# Shaping a Nanobody Interface on a DUF1805 Domain

The target is a DUF1805 domain-containing protein, and the binder is a nanobody (VHH) of 121 residues. Both the structures and the changes in binding described here are the output of a computational model; none of them was measured. Residues are numbered sequentially along each chain.

Target sequence: MVVYVSLSIIVVKLIKQEGKKFFGIKVDLGNAPLLIIKGESGYVMCGYLNINVAEKLGDIAAMVRGVKTIDEILDKEIYAVTSKAKELGIREGMKVHEILKLL

Starting nanobody: QVQLVESGGGLVQAGGSLRLSCAASGFTSNDYTAYWYRQAPGKEREWVAAIGSDGSTTRYADSVKGRFTISRDNAKNTVYLQMNSLKPEDTAVYYCNVLSRDSSGKLVHYWGQGTQVTVSA

A model of the two together, with the target as the first chain:
């Protein structure tokens, strides 16, 4: 088994909200970070990821923009959503912390 | 005028079952997301379950997963919560909540008045 660990490049942070666990993931890509908050069955993505691909795959996903840290995501307004996310009541303009329980 | 009326609450022994209903009226379509919340005495209201407009996508709080099932009958505009293996910790007022658009097109959460569920040891 080969294990590669670099805390300066990849950060995984546990987020607990309303009795549920979520994982914030930050990958330092150089000019801006790749950022995700992954829940049990859905996720929040940053602008590096493709919402149209998430839509085609049937993902429960919401997109934010203009974030540099995992914690910033929680208070950001959702910019775009997949149709599966809309079924759960997730909408553009909502803040991530308001809908995290649905992921 | 939109109205949500919960029913099916009551007193039940631990390990028992109850089925809650939420009759939704005043909606012109089934294009709404429905939720159940509950509030125990002295505690904040907490989310329990969610169901999408076509009934196929559901979500549950971890504390009820495997014991509760949310469903809907769109022909009757009714949302259900089947509660099995009830525990004293499930004692609360249960509220139906619907996310839908109002007459101006804005998304609004509508709330029912709640139904009491009491689970005795």
């Amino acid at each position: 088994m080969v294990v590669y660990v670099s805390l300066s490049i990849i950060v995984v942070k546990l987020i607990k909200q309303e009795g549920k666990k979520f994982f914030g993931i930050k990958v330092d890509l150089g000019n801006a970070p790749l950022l995700i908050i992954k829940g049990e069955s859905g996720y929040v993505m940053c602008g590096y990821l493709n919402i149209n691909v998430a839509e085609k795959l049937g993902d429960i996903a919401a997109m934010v923009r203009g974030v540099k840290t995992i914690d910033e995501i929680l208070d950001k307004e959702i910019y775009a959503v997949t149709s599966k996310a809309k079924e759960l009541g997730i909408r553009e303009g909502m803040k991530v912390h308001e809908i995290l329980k649905l992921l | 005028q939109v109205q949500l009326v919960e029913s099916g609450g009551g007193l039940v022994q631990a390990g028992g079952s109850l089925r809650l209903s939420c009759a939704a009226s005043g909606f012109t379509s089934n294009d709404y997301t429905a939720y159940w919340y509950r509030q125990a005495p002295g505690k904040e209201r907490e989310w329990v379950a969610a169901i999408g407009s076509d009934g196929s996508t559901t979500r549950y709080a971890d504390s009820v997963k495997g014991r509760f099932t949310i469903s809907r009958d769109n022909a009757k505009n009714t949302v259900y919560l089947q509660m099995n293996s009830l525990k004293p910790e499930d004692t609360a007022v249960y509220y139906c909540n619907v996310l839908s658009r109002d007459s101006s097109g804005k998304l609004v959460h509508y709330w029912g008045q709640g139904t009491q569920v009491t689970v005795s040891a």

## How the starting design sits

The nanobody was modelled against a helix ending near E87 and L88 of the target, the loop that follows it (G89, R91), and the chain's end at K101 and L102. From CDR1, the side chains of T33 and Y35 hydrogen-bonded to the backbone of E87 and L88 respectively, and T33 also packed on L88 and G89. In CDR2, T57 hydrogen-bonded to E87 and packed on L88, R59 packed on L88 and L102 while bonding to the backbone of L102, and D54 lay close to E87, a residue of like charge. In CDR3, L99 packed on G89 and L107 on R91, with R101 also near R91. At the edge, framework residues D62 and K65 formed salt bridges with target K20 and E40, and W47 packed on K101 and L102.

## Position 57 over the target helix

The first mutant carried T to E at position 57, in CDR2. It was predicted to weaken binding severely, so the starting design remained the parent. T57 had hydrogen-bonded to target E87 and packed on L88; the model gave no trustworthy placement for E57. A likely reason is repulsion between the new negative charge and E87.

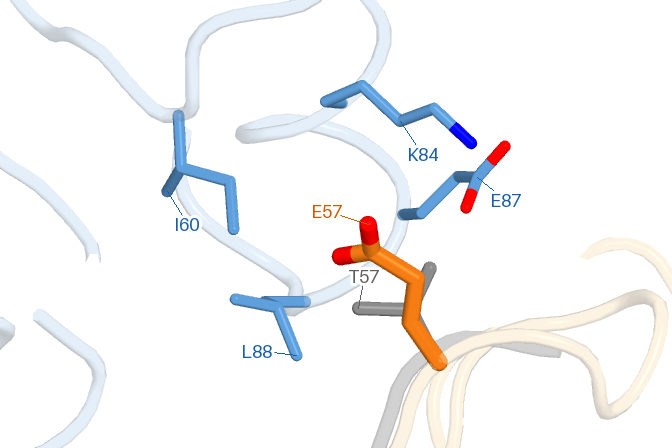
The replacement T to E at position 57 laid onto the starting pose, with the old side chain gray, the new one orange, and target residues I60, K84, E87 and L88 blue. In every panel, a dashed line is a polar contact in that particular model; only those that persist from model to model count as bonds in the text.

The second mutant had T to S at the same position. It too was predicted to destabilize the complex greatly, and the parent was kept. Serine retains threonine's hydroxyl but lacks its methyl group, so reduced packing on L88 may have mattered. The pose was again unreliable, which leaves that reading tentative.

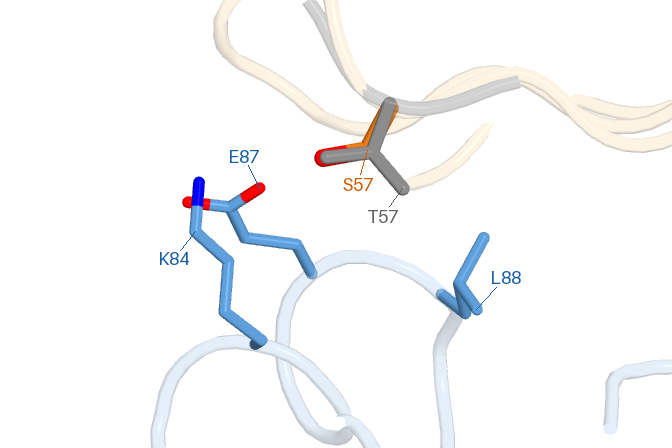
The replacement T to S at position 57 laid onto the starting pose, with target residues K84, E87 and L88.

## Y35 and R59 around L88

Here the replacement was Y to L at position 35, in CDR1. This mutant was far inferior to the parent by the score, a large predicted loss, and was not carried forward. The side chain of Y35 had hydrogen-bonded to the backbone of target L88. Leucine cannot form such a bond, which plausibly accounts for the loss, though its modelled position was uncertain.

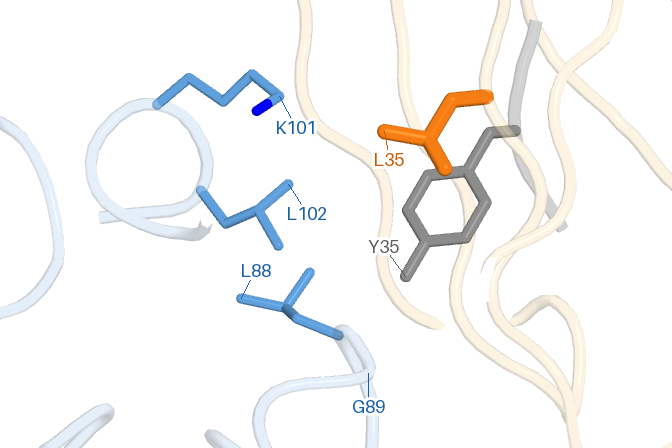
The replacement Y to L at position 35, with target residues L88, G89, K101 and L102.

At position 59, in CDR2, the replacement was R to H. It was expected to hurt binding badly, and the parent stood. R59 had packed on L88 and L102 of the target, and its side chain had bonded to the backbone of L102. Histidine is shorter and may not have covered the same ground; no dependable pose was available to check this.

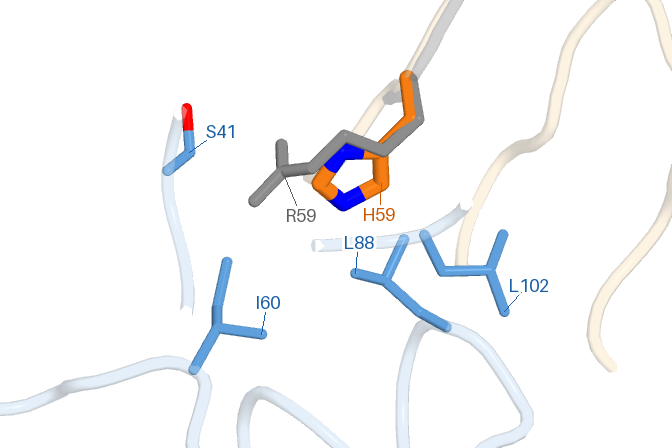
The replacement R to H at position 59 laid onto the starting pose, with target residues S41, I60, L88 and L102.

Position 35 was then changed from Y to W. The mutant was predicted to weaken binding, plainly though less drastically than leucine had, and the parent was retained. Tryptophan is aromatic too, but it is bulkier and lacks tyrosine's hydroxyl, so the bond to the backbone of L88 was probably compromised. The model could not place W35 with confidence.

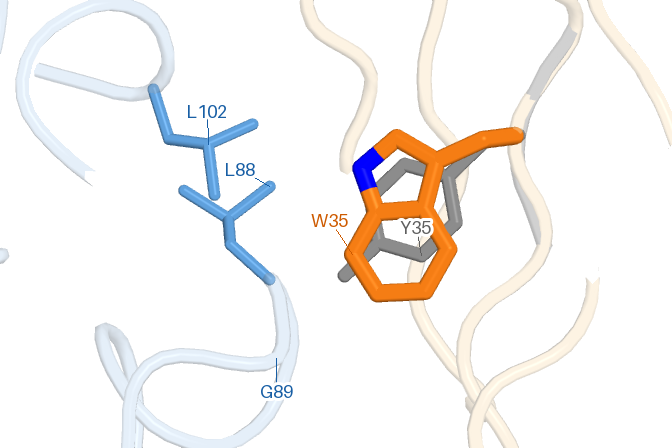
The replacement Y to W at position 35 laid onto the starting pose, with target residues L88, G89 and L102.

## The CDR2 turn and CDR3 opposite E87 and R91

Four replacements were made together: S to G at position 53 and D to S at position 54 in CDR2, with L to E at position 107 and V to Q at position 108 in CDR3. The mutant was predicted to strengthen binding, and it became the new parent. S54 hydrogen-bonded to target E87 where D54 had faced it with like charge, and E107 added a salt bridge to the packing on R91. Positions 53 and 108 showed little change in contact. R101 no longer sat close to R91, and T33 gave up its packing on G89. Better matched charges are a reasonable explanation, but the gain belongs to the set, not to any one member.

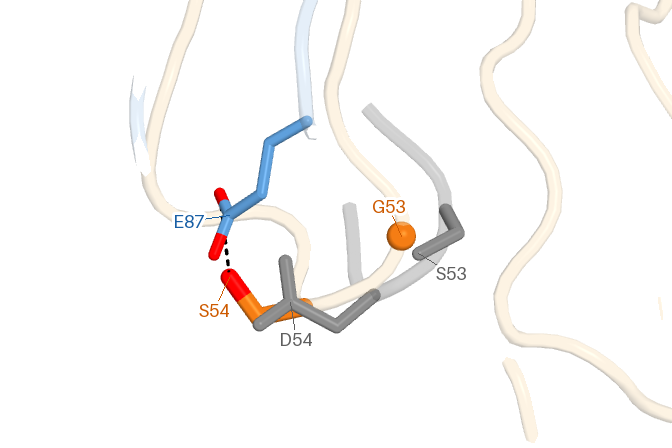
The replacements D to S at position 54 and S to G at position 53, with target residue E87.

In the new parent, position 53 was changed from G to R. This mutant was predicted to destabilize the complex, and the parent was kept. G53 had made only slight contact with E87, whereas R53 came close to target R91, so repulsion between two positive charges probably contributed.

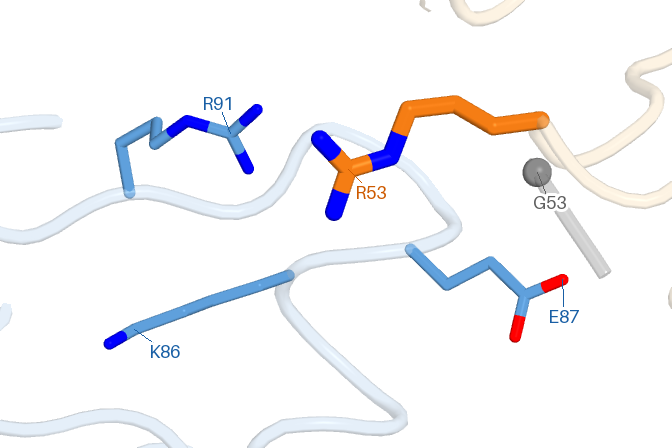
The replacement G to R at position 53, with target residues K86, E87 and R91.

The replacement at position 50, at the start of CDR2, was A to W. It was far inferior by the score, with a large predicted loss of binding, and was dropped. A50 had lightly touched L88 and L102 of the target. A side chain as large as tryptophan may not have fitted there, although the model offered no firm pose.

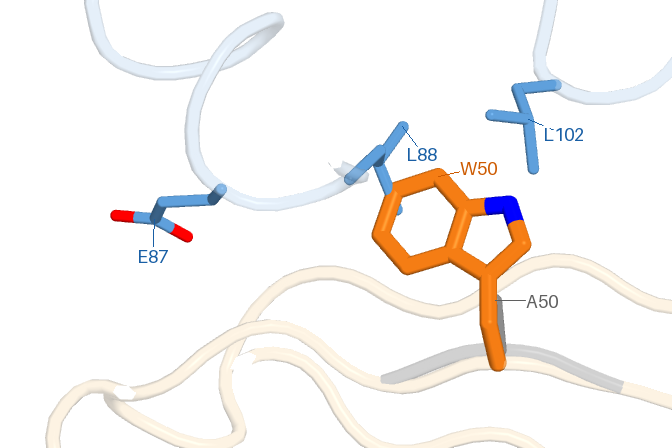
The replacement A to W at position 50 laid onto the parent's pose, with target residues E87, L88 and L102.

S to A at position 54 came next. Predicted binding was essentially unchanged, and the parent stayed in place. The hydrogen bond from S54 to target E87 disappeared and A54 made no lasting contact, which suggests that this bond added little to the predicted affinity.

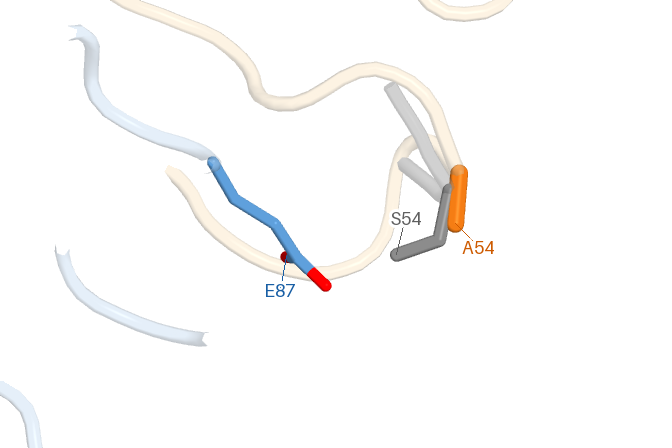
The replacement S to A at position 54, with target residue E87.

Position 56, also in CDR2, was changed from S to D. The mutant was expected neither to help nor to hurt appreciably, and the parent was not replaced. S56 had hydrogen-bonded to target K84. Aspartate could in principle pair with that lysine, but D56 made no stable contact, so the opposite charge apparently went unused.

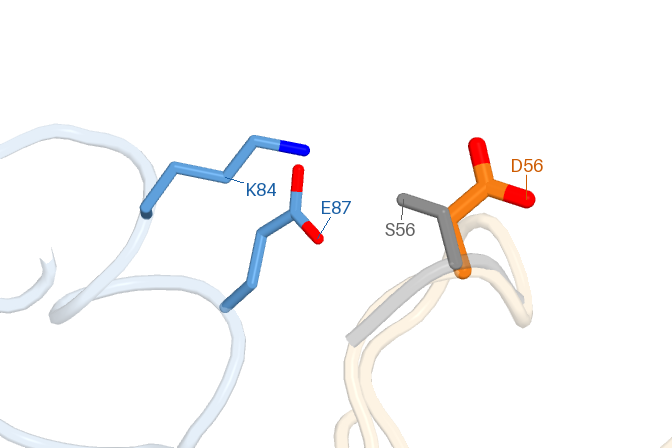
The replacement S to D at position 56, with target residues K84 and E87.

## L99 in CDR3

The replacement was L to Q at position 99. It was predicted to weaken binding, and the parent was retained. L99 had packed on target G89; Q99 only brushed R91 and M94. Neighbours moved as well: the side chain of T33 bonded to the backbone of L88 instead of E87, Y35 exchanged its bond to L88 for packing on K101, and R59 lost its packing on L88. Exchanging a nonpolar side chain for a polar one may have cost the packing that held this arrangement.

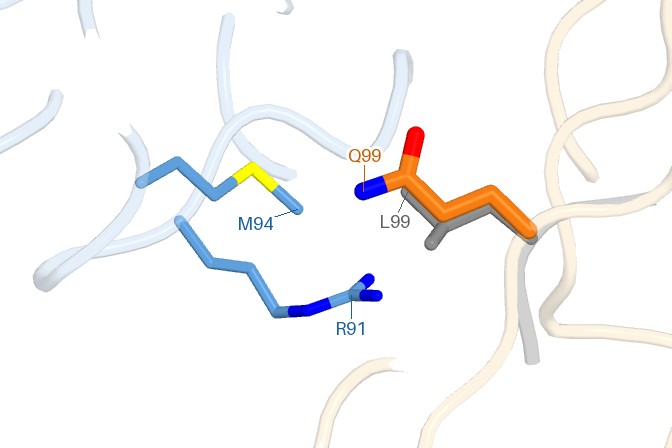
The replacement L to Q at position 99, with the old binder laid onto the new pose and target residues R91 and M94.

## CDR2 over K84, E87 and L88

Position 57 was changed from T to Y. This mutant was inferior to the parent by the score, a plain predicted loss, and was set aside. Y57 actually touched more of the target than T57, packing on K84, E87 and L88 and hydrogen-bonding to K84, while W47 and D62 gained packing on K20 and G19. R101 also returned to the neighbourhood of R91. The contacts at position 57 do not explain the loss.

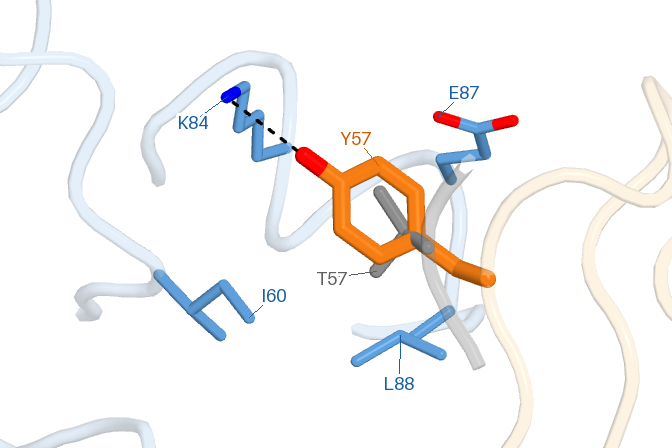
The replacement T to Y at position 57, with target residues I60, K84, E87 and L88.

The next mutant had G to F at position 52. It was predicted to destabilize the complex strongly, and the parent was kept. G52 had made only slight contact with target E87. A bulky ring may have been too large for this spot, but F52 had no reliable modelled position.

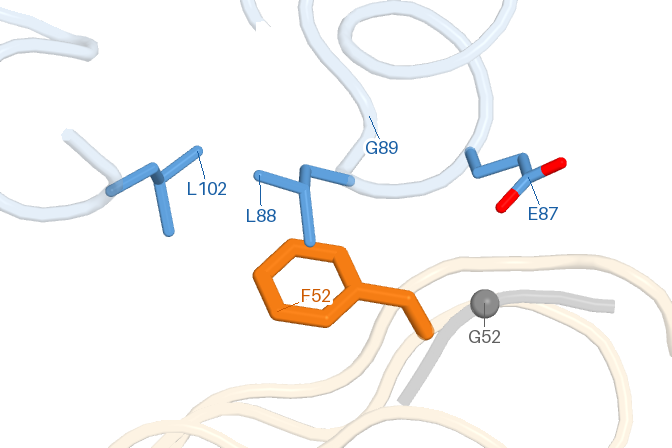
The replacement G to F at position 52, with target residues E87, L88, G89 and L102.

At position 57 the replacement was now T to I. It was predicted to strengthen binding, and this mutant became the parent. The hydrogen bond to E87 was lost, but I57 packed on K84 and E87 as well as L88. Isoleucine's larger nonpolar surface probably more than repaid the missing bond.

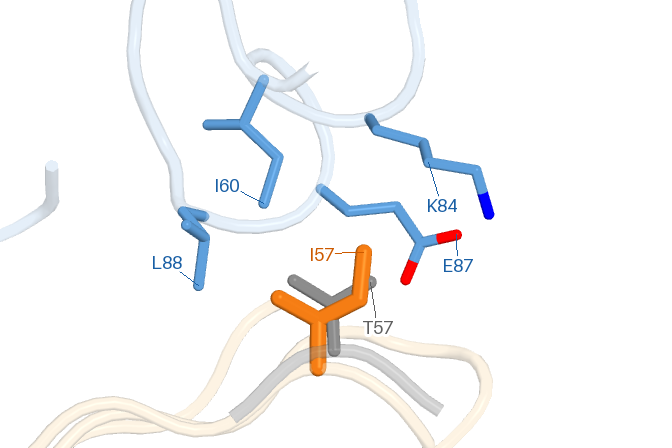
The replacement T to I at position 57, with target residues I60, K84, E87 and L88.

## CDR1 beside E87 and L88

In CDR1, position 33 was changed from T to D. The mutant was expected to hurt binding severely, and the parent remained. T33 had packed on target L88, with its side chain bonded to the backbone of E87. Aspartate would bring a negative charge towards that glutamate, a probable source of repulsion, though the pose was not dependable.

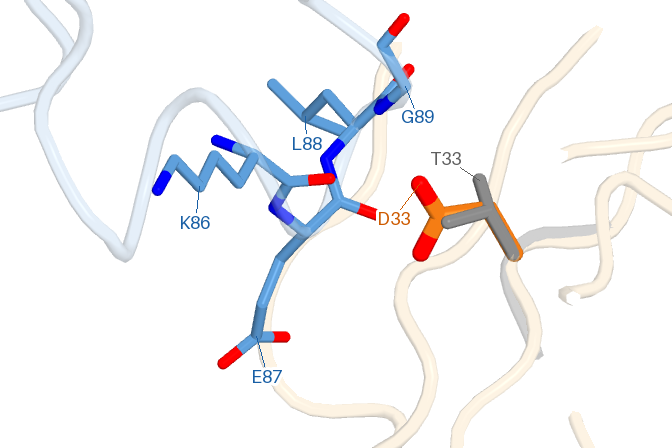
The replacement T to D at position 33 laid onto the parent's pose, with target residues K86, E87, L88 and G89.

Position 35 was changed from Y to S. This was predicted to weaken binding greatly, and the parent was unchanged. Serine keeps a hydroxyl but is much shorter than tyrosine, and S35 made no steady contact with the target. Added packing of E107 on R91 evidently did not compensate.

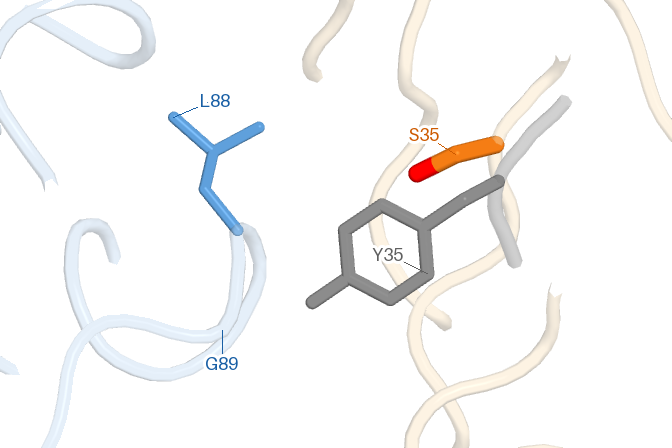
The replacement Y to S at position 35, with target residues L88 and G89.

## G52 and T33 around E87

The replacement at position 52 was G to T. It was predicted to destabilize the complex, and the parent was retained. T52 packed on target E87 and L88, but S54 lost its bond to E87, and I57 lost its packing on K84 and E87 while gaining some on I60. The added bulk seems to have disturbed its neighbours.

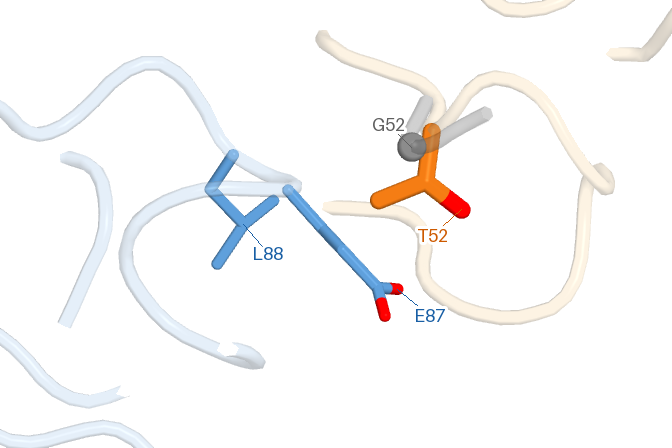
The replacement G to T at position 52, with target residues E87 and L88.

T to A was then tried at position 33. The mutant was superior by the score, with stronger predicted binding, and it became the parent. A33 kept the packing on L88 but lost the side-chain bond to the backbone of E87. Elsewhere, the backbones of G53 and E87 formed a hydrogen bond, Y35 packed on L102, and W47 shifted from L102 towards K20. A small nonpolar side chain appears to suit this site, with the new backbone bond perhaps offsetting the old one.

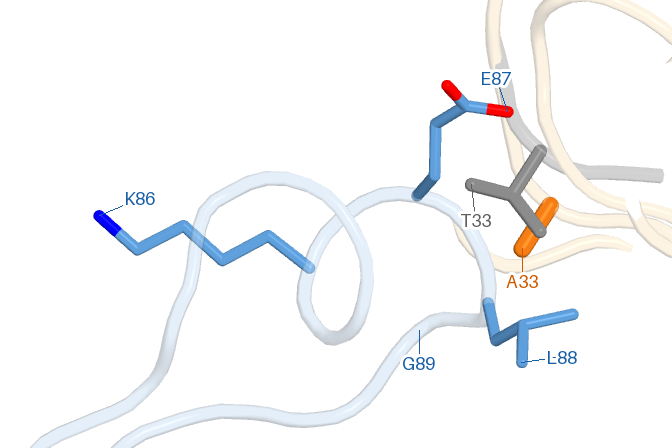
The replacement T to A at position 33, with target residues K86, E87, L88 and G89.

## The assembled interface

That mutant was the best design overall, with a far stronger predicted affinity than the starting nanobody. It carries six replacements: T33A, S53G, D54S, T57I, L107E and V108Q.

Best design: QVQLVESGGGLVQAGGSLRLSCAASGFTSNDYAAYWYRQAPGKEREWVAAIGGSGSITRYADSVKGRFTISRDNAKNTVYLQMNSLKPEDTAVYYCNVLSRDSSGKEQHYWGQGTQVTVSA

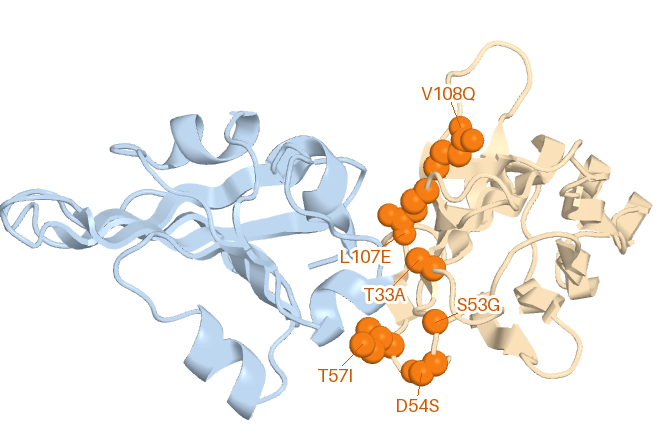
The whole final complex, with the target pale blue, the binder pale orange, and the side chains that differ from the start shown as orange spheres.

## What this target wants from a binder

The predictions favor a binder centred on target E87 and L88, with support from K84, L102 and R91. Position 57 calls for a mid-sized, branched nonpolar side chain: isoleucine outdid threonine, while glutamate, serine and tyrosine all lost ground. Position 35 favors tyrosine, since neither leucine, tryptophan nor serine combined its reach with its hydroxyl in the same way. Position 33 favors small, uncharged alanine over threonine, and aspartate should be avoided there.

Space is limited in parts of CDR2. Glycine was preferred to threonine or phenylalanine at position 52, and alanine to tryptophan at position 50. R59 is best kept in preference to histidine, and L99 in preference to glutamine.

Charge needs matching to the target. Negative side chains at positions 33 and 57, near E87, and arginine at position 53, near R91, were all unfavorable. E107 forms a salt bridge with R91 and is a sensible choice, but its share of the gain was never separated from that of its three companions. Positions 54 and 56 look tolerant: losing a hydrogen bond at either changed little. A contact is therefore worth keeping for its predicted effect on the whole interface, not for its mere presence.